Q: How does an antibody grip a site that mixes charged side chains with proline- and glycine-containing loops? The target is a cupin domain-containing protein from Halomonas.

Target sequence: MKNKILGKINRLDELPVYSPPGHSGTTNRRLVLAEEAEDFEMVHGSIAPGGEAEEHCHPDSYQAIYVLSGLAQVRLNGTDDYCCQAGDTINIPKGVKHFVKSVGETNLEMIIVYSPPISRQGA

Starting antibody Fv: VH: DVQLVESGGGLVQPGGSRKLSCAASGFDFEDYQMHWVRQAPEKGLEWVAYIGWSNATKYYADTVKGRFTISRDNPKNTLFLQMTSLRSEDTAMYYCARQRTIAGGLLWFIDVWGAGTTVTVSS VL: DIQLTQSPASLAVSLGQRVTISCRASESLLWLGLNYLQWYQQKPGQPPKLLIYAASNLESGVPARFSGSGSGTDFSLNIHPVEEDDIAMYFCQQSWKRPRTFGGGTKLEIK

Co-folded model of the target and the binder:
């Protein structure tokens, strides 16, 4: 039968690396592509100590960040500062200003979900 | 109608200090990230500093890091550049510049420049 | 740092002619279909003024004789027909990453 829907496994160390504009010290890998899932995308993000995602917002996408390891300084809502560590989830509704900085001695490692995908909004 | 007016330039001795101001009008100042950019006599343009929507996020060119401090007073619609330990190579026209963000937060660029104020560092 | 190389450094043309100014980036400026490259005009004694954003989008109030093209690492600003008011320096600028950098500039004169 044609059009069989197939699952697959991605191995992190085999996925392509990219660094978004407006970031410093960032190494990202796409885990779930917008073309595959359509309704969301998922990214593994790594930020070297002292690296940052510059303050920004996504007017049309919800962003969720789960911290795998390391320490994050996080600002939400333009003013509210938090320290986040492994096991914490950062929930960022559409339009909410946010800033993320790696402040530990090791890389900040994260799983990032966007719904709907931001990669299709640039096209 | 949108206007940026710099002031506070002038002659200063090496090792001296100077604080530049930029008065903003015709737009909601607190809604825009801001920059300082300089231009030495008969030279190109050099980005100097960035500030986010508040005093929380600031970035500097390596050539000025540790010597210059960007800040803003949102109630007064005013951007500042505090310069210390001035050197002859800091001699330039200093421009205040506004950043526009479009494409759902994905694209940013300078859209409005002030008239500039000259700083001359000379014995 | 991303280097932007403009050419030519200067040129002189007759009124009504076409001018093409090139800007080449040391790294690609393309992400998610967006090019992080702007063009600015600086007339003598004046601050820079935005002409083109995102490689090809004309800023409001800028005459249609200005246009931008290119993608990735190679970009062009086109002026046709050239008018007396176009005497200026022209700079490309990248907003991809810190530090923000500018091209060395192109001086346009009228013969």
């Amino acid at each position: 039968m044609k059009n069989k829907i197939l699952g697959k496994i991605n191995r992190l160390d085999e996925l392509p690396v990219y660094s978004p504009p407006g970031h410093s010290g960032t190494t990202n890998r796409r885990l779930v592509l917008a073309e595959e899932a359509e309704d969301f995308e998922m990214v593994h993000g790594s930020i070297a100590p002292g690296g940052e995602a510059e303050e920004h917002c996504h007017p049309d996408s919800y962003q969720a960040i789960y911290v795998l390891s390391g320490l994050a300084q996080v600002r939400l809502n333009g003013t509210d500062d938090y320290c986040c560590q492994a096991g914490d989830t950062i929930n960022i509704p559409k339009g909410v200003k946010h800033f993320v900085k790696s402040v530990g001695e090791t890389n900040l490692e994260m799983i990032i979900v966007y719904s709907p995908p931001i990669s299709r909004q640039g096209a | 109608d949108v206007q940026l007016v710099e002031s506070g330039g002038g002659l200063v001795q090496p090792g001296g200090s100077r604080k530049l101001s930029c008065a903003a009008s015709g737009f909601d100042f607190e809604d825009y990230q801001m920059h300082w950019v300089r231009q030495a006599p008969e030279k190109g343009l050099e980005w100097v500093a960035y500030i986010g929507w508040s005093n929380a996020t600031k970035y500097y060119a390596d050539t000025v890091k540790g010597r210059f401090t960007i800040s803003r007073d949102n109630p007064k619609n005013t951007l500042f550049l505090q310069m210390t330990s001035l050197r002859s190579e800091d001699t330039a026209m200093y421009y205040c510049a506004r950043q526009r963000t479009i494409a759902g937060g994905l694209l940013w660029f300078i859209d409005v420049w002030g008239a500039g104020t000259t700083v001359t560092v000379s014995s | 740092d991303i280097q932007l190389t403009q050419s030519p450094a200067s040129l002189a043309v007759s009124l009504g002619q076409r001018v093409t100014i090139s800007c080449r980036a040391s790294e690609s400026l393309l992400w998610l279909g967006l090019n992080y490259l702007q063009w600015y005009q600086q007339k003598p004694g004046q601050p820079p003024k935005l002409l083109i954003y995102a490689a090809s989008n004309l800023e409001s109030g800028v005459p249609a004789r200005f246009s931008g093209s290119g993608s990735g690492t190679d970009f062009s600003l086109n002026i046709h027909p050239v008018e007396e008011d176009d005497i200026a320096m022209y700079f490309c600028q990248q907003s991809w990453k810190r530090p923000r950098t500018f091209g060395g500039g192109t001086k346009l004169e009228i013969k």

A: It has to fit the surface while compensating the polar groups it shields from water. Every structure and binding effect here is computed rather than measured. Numbering is sequential along each chain; H: and L: mark the antibody's heavy and light chains, and unprefixed residues are the target's.

Q: H:Tyr59 hydrogen-bonds to Glu52 and rests against it and Glu54. What does H:Tyr59Arg do?

A: The variant is expected to be a weaker binder, so the parent sequence, the best so far, stays. Arginine might seem suited to glutamates, but no reliable bound structure emerges to explain the loss.

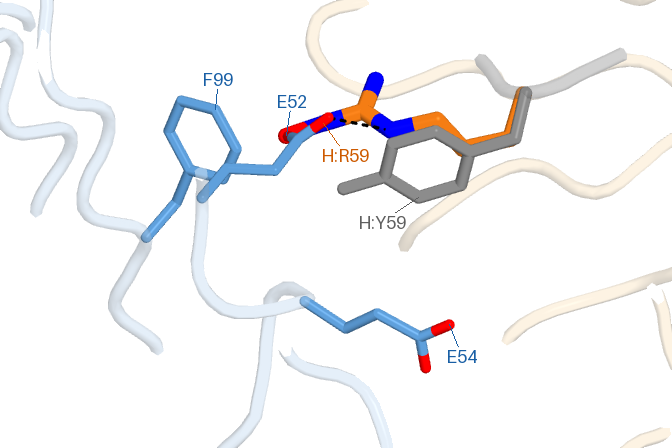
H:Tyr59Arg near Glu52, Glu54 and Phe99, with the old side chain gray, the new one orange and target residues blue. Each close-up shows one of several predicted models, with close polar atoms joined by dashes; the text goes by what most predictions agree on, which may be fewer bonds.

Q: H:Ser54 grazes Gly78, L:Leu32 touches Ser119, Gly122 and Ala123, and L:Leu34 meets Gly122. What about H:Ser54Gly, L:Leu32Gln and L:Leu34Ile, plus H:Tyr59His?

A: This is also expected to be a weaker binder and is dropped. Its placement is uncertain, and no single swap can be blamed.

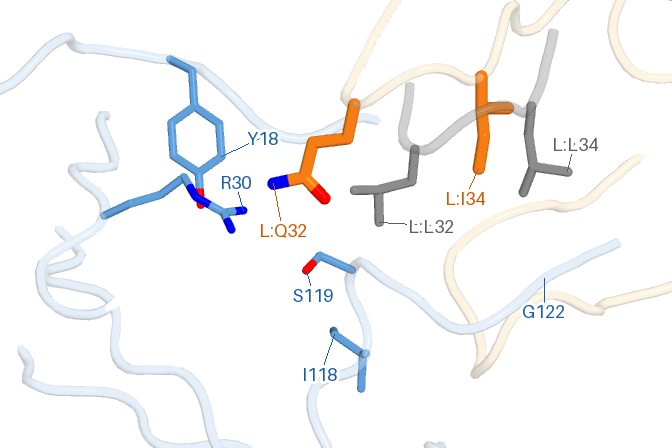
L:Leu32Gln and L:Leu34Ile near Ile118, Ser119 and Gly122.

Q: H:Gly104 skims Cys57 through Pro59, L:Trp96 contacts Pro21 and Gly22, and L:Arg98 salt-bridges Glu54. How do H:Gly104Asn, L:Trp96Tyr and L:Arg98Ile fare?

A: Expected to be a far stronger binder, this becomes the parent sequence. H:Asn104 hydrogen-bonds to Ser61, the Asp60 backbone and, through its own backbone, His58. L:Tyr96 adds a hydrogen bond to the Ser19 backbone, while L:Ile98 hardly reaches Glu54. Together, the new bonds probably outweigh the lost salt bridge.

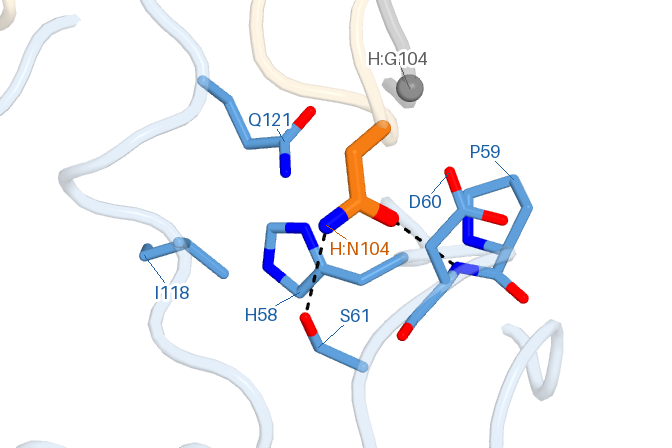
H:Gly104Asn beside His58, Asp60 and Ser61.

Q: H:Glu30 brushes Lys97, H:Trp53 lies against Glu55, His56 and Lys97, and H:Trp108 against Pro21. What follows from H:Glu30Tyr, H:Trp53Glu and H:Trp108His, with L:Tyr96Trp?

A: The design is expected to be a weaker binder and is set aside. H:Glu53 gains a salt bridge to Lys97, but H:Tyr30 and H:His108 make no lasting contact, and L:Trp96 lacks the Ser19 bond. The charge pair may not repay the lost aromatic packing.

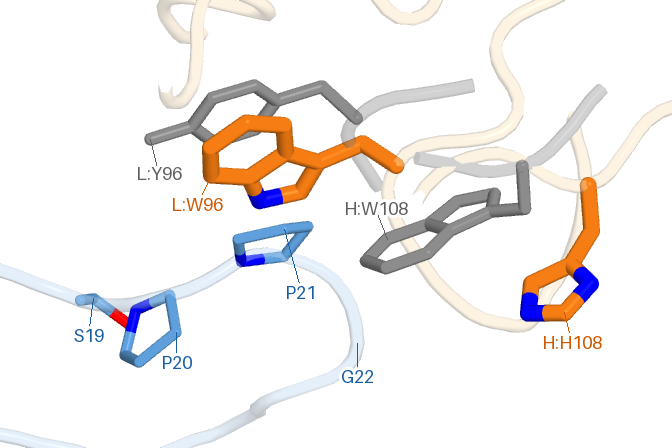
L:Tyr96Trp and H:Trp108His beside Ser19 through Gly22.

Q: H:Gln33 has no steady contact with the target. And H:Gln33Met?

A: It is expected to give a stronger binder and is kept. Methionine settles against Glu55, and hydrogen bonds appear from H:Tyr50 to Glu54 and H:Thr57 to Glu55. Its flexible, nonpolar chain plausibly fills space and helps seat those neighbours.

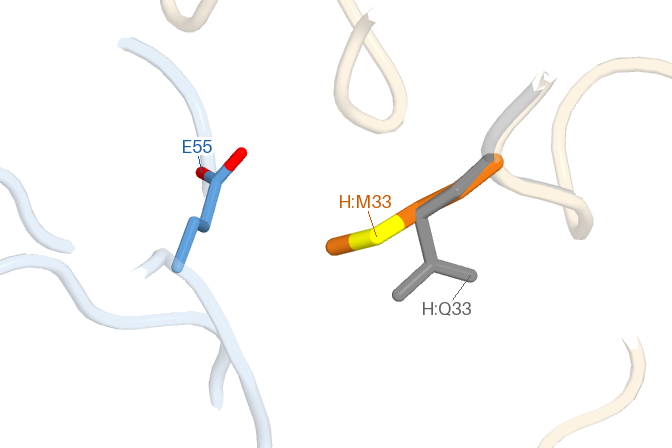
H:Gln33Met beside Glu55.

Q: H:Asn104 holds the His58 loop, L:Tyr96 holds the Pro21 loop, and L:Ile98 now leans on Glu54. What if H:Asn104Gly, L:Tyr96Trp and L:Ile98Arg restore the originals?

A: A far weaker binder is expected, so the parent sequence stands. No dependable binding geometry is found. The reversal supports the trio's value without separating its members.

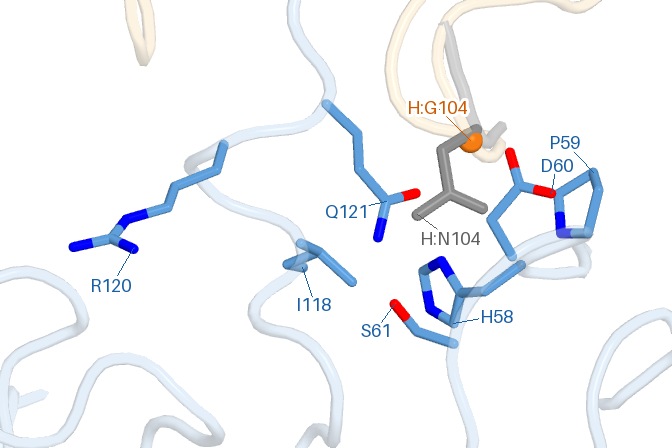
H:Asn104Gly near His58, Asp60 and Ser61.

Q: H:Leu106 touches Ile118, and L:Trp31 covers Tyr18, Pro20 and Pro21. How about H:Leu106Trp and L:Trp31Tyr, with H:Asn104Leu at the His58 loop?

A: That combination is expected to be a far weaker binder and is discarded. L:Tyr31 keeps the same partners and H:Trp106 shifts to Gln121 and Gly122, but H:Leu104 only grazes Pro59 and Asp60. Leucine approximates asparagine's size without its amide, so lost hydrogen bonds are a likely contributor.

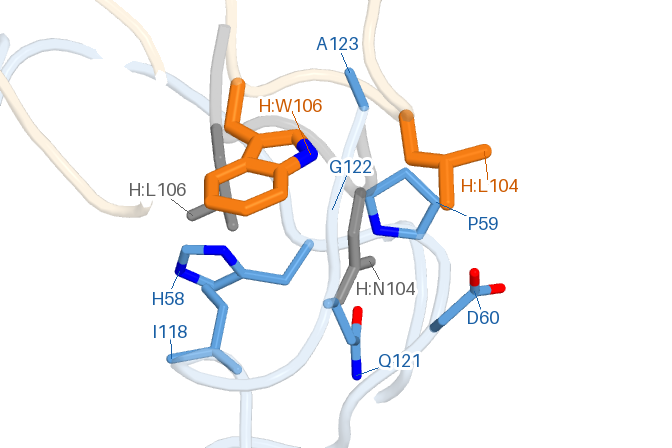
H:Asn104Leu and H:Leu106Trp near Asp60, Ile118 and Gln121.

Q: Another round combines H:Trp53Ser, H:Tyr59Asp and H:Leu106Phe, where the old residues' partners include Lys97, Glu52 and Ile118, respectively. What happens?

A: The parent sequence stays, as this is expected to be a far weaker binder. H:Ser53 hydrogen-bonds to Glu55 and Lys97, and H:Phe106 retains Ile118, but H:Asp59 puts negative charge beside Glu52. Repulsion and reduced aromatic surface probably outweigh the new bonds.

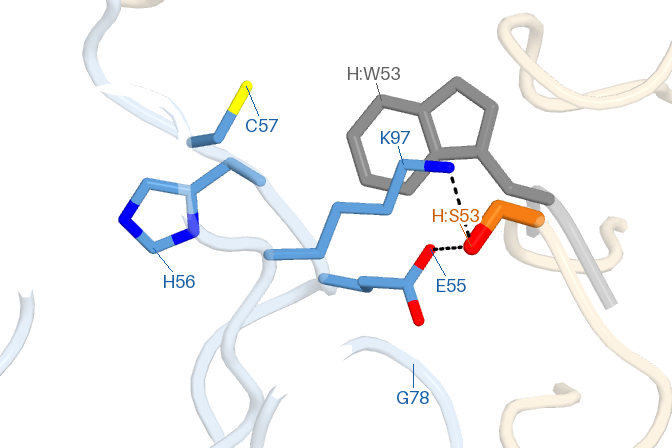
H:Trp53Ser beside Glu55, His56 and Lys97.

Q: L:Tyr36 sits against Pro21. What does L:Tyr36Lys bring?

A: It is expected to make a weaker binder and is not kept. Lysine scarcely meets Pro21, H:Trp108 leaves Gly22, and L:Tyr96 loses its Ser19 bond. The ring seems to support the surrounding aromatic cluster.

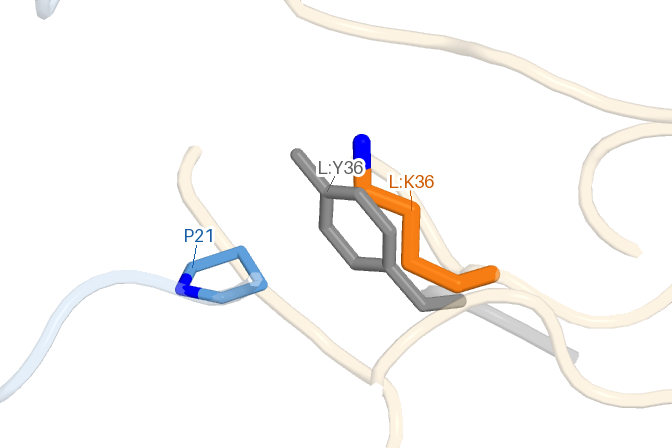
L:Tyr36Lys beside Pro21.

Q: H:Gly52 just reaches Glu55. How does H:Gly52Asn compare?

A: A weaker binder is expected, and glycine stays. Asparagine hydrogen-bonds to the side chain and backbone of Glu55, but H:Met33 loses its packing there, suggesting competition for the same space.

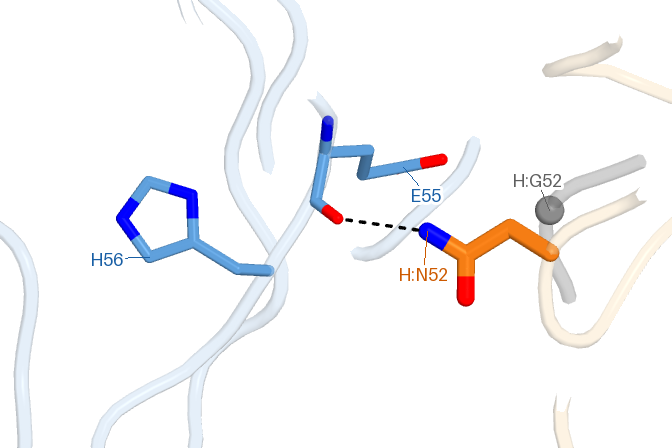
H:Gly52Asn beside Glu55 and His56.

Q: H:Gly105 skims Cys57 through Pro59, L:Leu32 rests on Ser119, and L:Tyr36 and L:Tyr96 share Pro21. What of H:Gly105Arg, L:Leu32Phe, L:Tyr36His and L:Tyr96Met?

A: The result, expected to be a far weaker binder, is dropped. L:Phe32 adds contact with Arg30, and L:His36 and L:Met96 still touch Pro21, but the Ser19 bond disappears. H:Arg105 merely brushes the target's C-terminus, while H:Asn104 loses its bonds to His58 and the Asp60 backbone. Replacing glycine may distort CDR-H3.

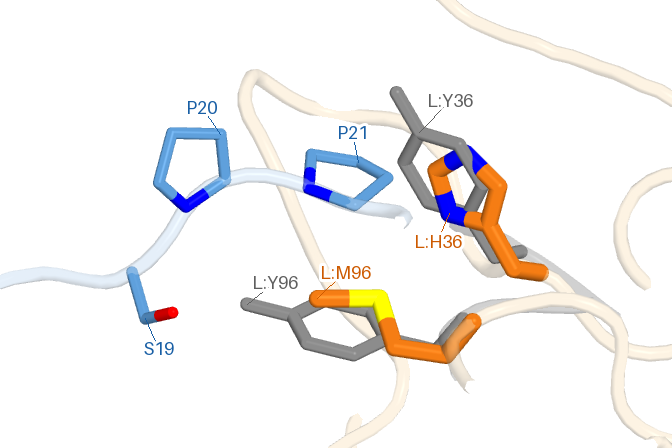
L:Tyr96Met and L:Tyr36His near Ser19, Pro20 and Pro21.

Q: And L:Leu32Ile alone, at that Ser119 contact?

A: This is expected to be a stronger binder and becomes the parent sequence. Isoleucine still meets Ser119, and H:Leu106 gains packing against His58. The local contacts do not explain the improvement.

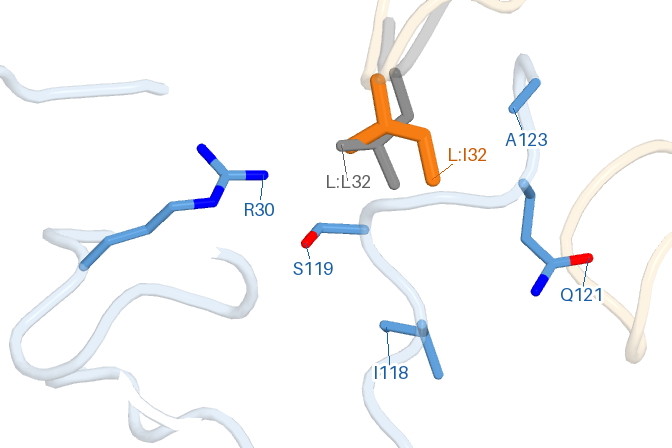
L:Leu32Ile near Arg30, Ile118 and Ser119.

Q: L:Gly33 grazes Gly122, H:Gly105 still skims the His58 loop, and L:Tyr36 meets Pro21. What comes of L:Gly33Ser, H:Gly105Glu and L:Tyr36Phe?

A: They are expected to yield a far weaker binder, and none carries forward. L:Ser33 has no stable contact, L:Phe36 keeps Pro21, and H:Glu105 presses against Cys57 and Pro59. H:Asn104 gains a bond to the Asp60 side chain but again loses those to His58 and the Asp60 backbone. That hints at a need for H:Gly105, though neither round isolates it.

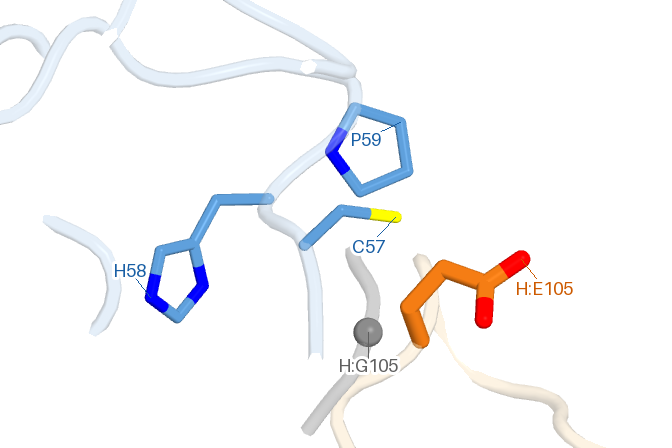
H:Gly105Glu beside Cys57, His58 and Pro59.

Q: H:Thr57 hydrogen-bonds to Glu55 and Arg75, L:Trp31 covers Tyr18, Pro20 and Pro21, L:Leu34 touches Gln121 and Gly122, and L:Ile98 meets Glu54. How do H:Thr57Ile, L:Trp31Phe, L:Leu34Phe and L:Ile98Val do?

A: The design is expected to be a stronger binder, and all four are kept. H:Ile57 trades hydrogen bonds for packing across Glu55, Arg75 and Phe99. Both phenylalanines keep their predecessors' partners, and L:Val98 only brushes Glu54. Better nonpolar fit may be responsible, though no swap can be singled out.

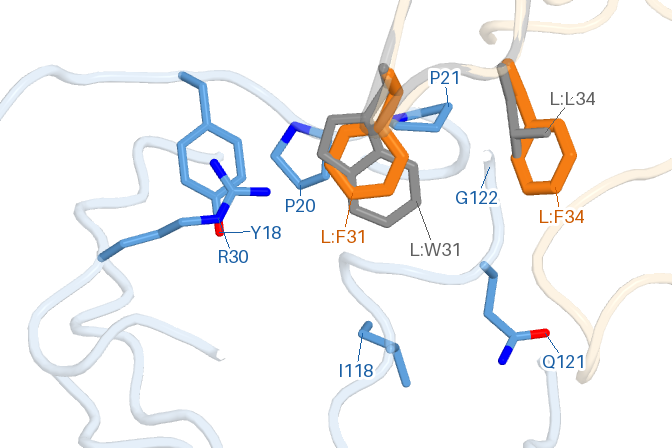
L:Trp31Phe and L:Leu34Phe near Tyr18, Pro20, Pro21, Gln121 and Gly122.

Q: With L:Phe34 lying on Gln121 and Gly122, what does L:Phe34Asp do?

A: It is expected to produce a weaker binder, so phenylalanine remains. Aspartate finds no steady partner, H:Leu106 leaves Gln121, and L:Ile32 loses a backbone hydrogen bond with Gly122. A nonpolar side chain here probably helps hold the target's tail.

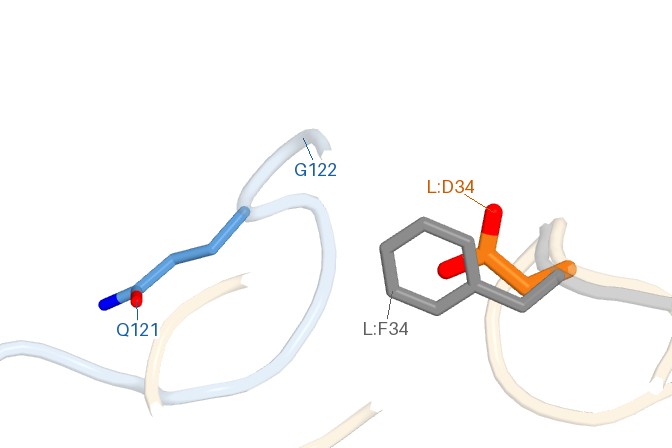
L:Phe34Asp near Gln121 and Gly122.

Q: Which design comes out best overall?

A: The one from round fourteen, expected to be a far stronger binder than the start. It carries H:Gln33Met, H:Thr57Ile, H:Gly104Asn, L:Trp31Phe, L:Leu32Ile, L:Leu34Phe, L:Trp96Tyr and L:Arg98Val.

Final sequence: VH: DVQLVESGGGLVQPGGSRKLSCAASGFDFEDYMMHWVRQAPEKGLEWVAYIGWSNAIKYYADTVKGRFTISRDNPKNTLFLQMTSLRSEDTAMYYCARQRTIANGLLWFIDVWGAGTTVTVSS VL: DIQLTQSPASLAVSLGQRVTISCRASESLLFIGFNYLQWYQQKPGQPPKLLIYAASNLESGVPARFSGSGSGTDFSLNIHPVEEDDIAMYFCQQSYKVPRTFGGGTKLEIK

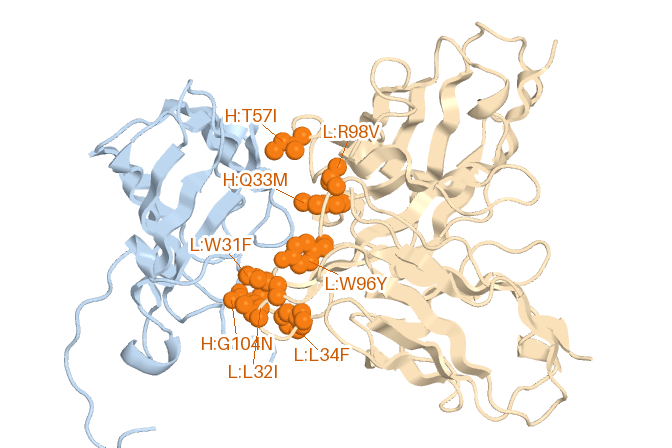
The final complex, with the target pale blue, the antibody pale orange and side chains that differ from the start as orange spheres.

Q: So what does this target want from a binder?

A: The predictions favor aromatic rings around the Pro21 loop, from L:Phe31, L:Tyr36, L:Tyr96 and H:Trp108. At the His58 loop they favor hydrogen bonding from H:Asn104, probably helped by glycine at H:105. Nonpolar L:Ile32, L:Phe34 and H:Leu106 suit the tail. Around Glu52, Glu54 and Glu55, they favor neutral residues: H:Tyr50 and H:Tyr59 for hydrogen bonds, and H:Met33, H:Trp53 and H:Ile57 for packing.

They argue against charge at H:59, L:34 and L:36, against crowding H:52, and against gaining a polar contact at the cost of existing packing.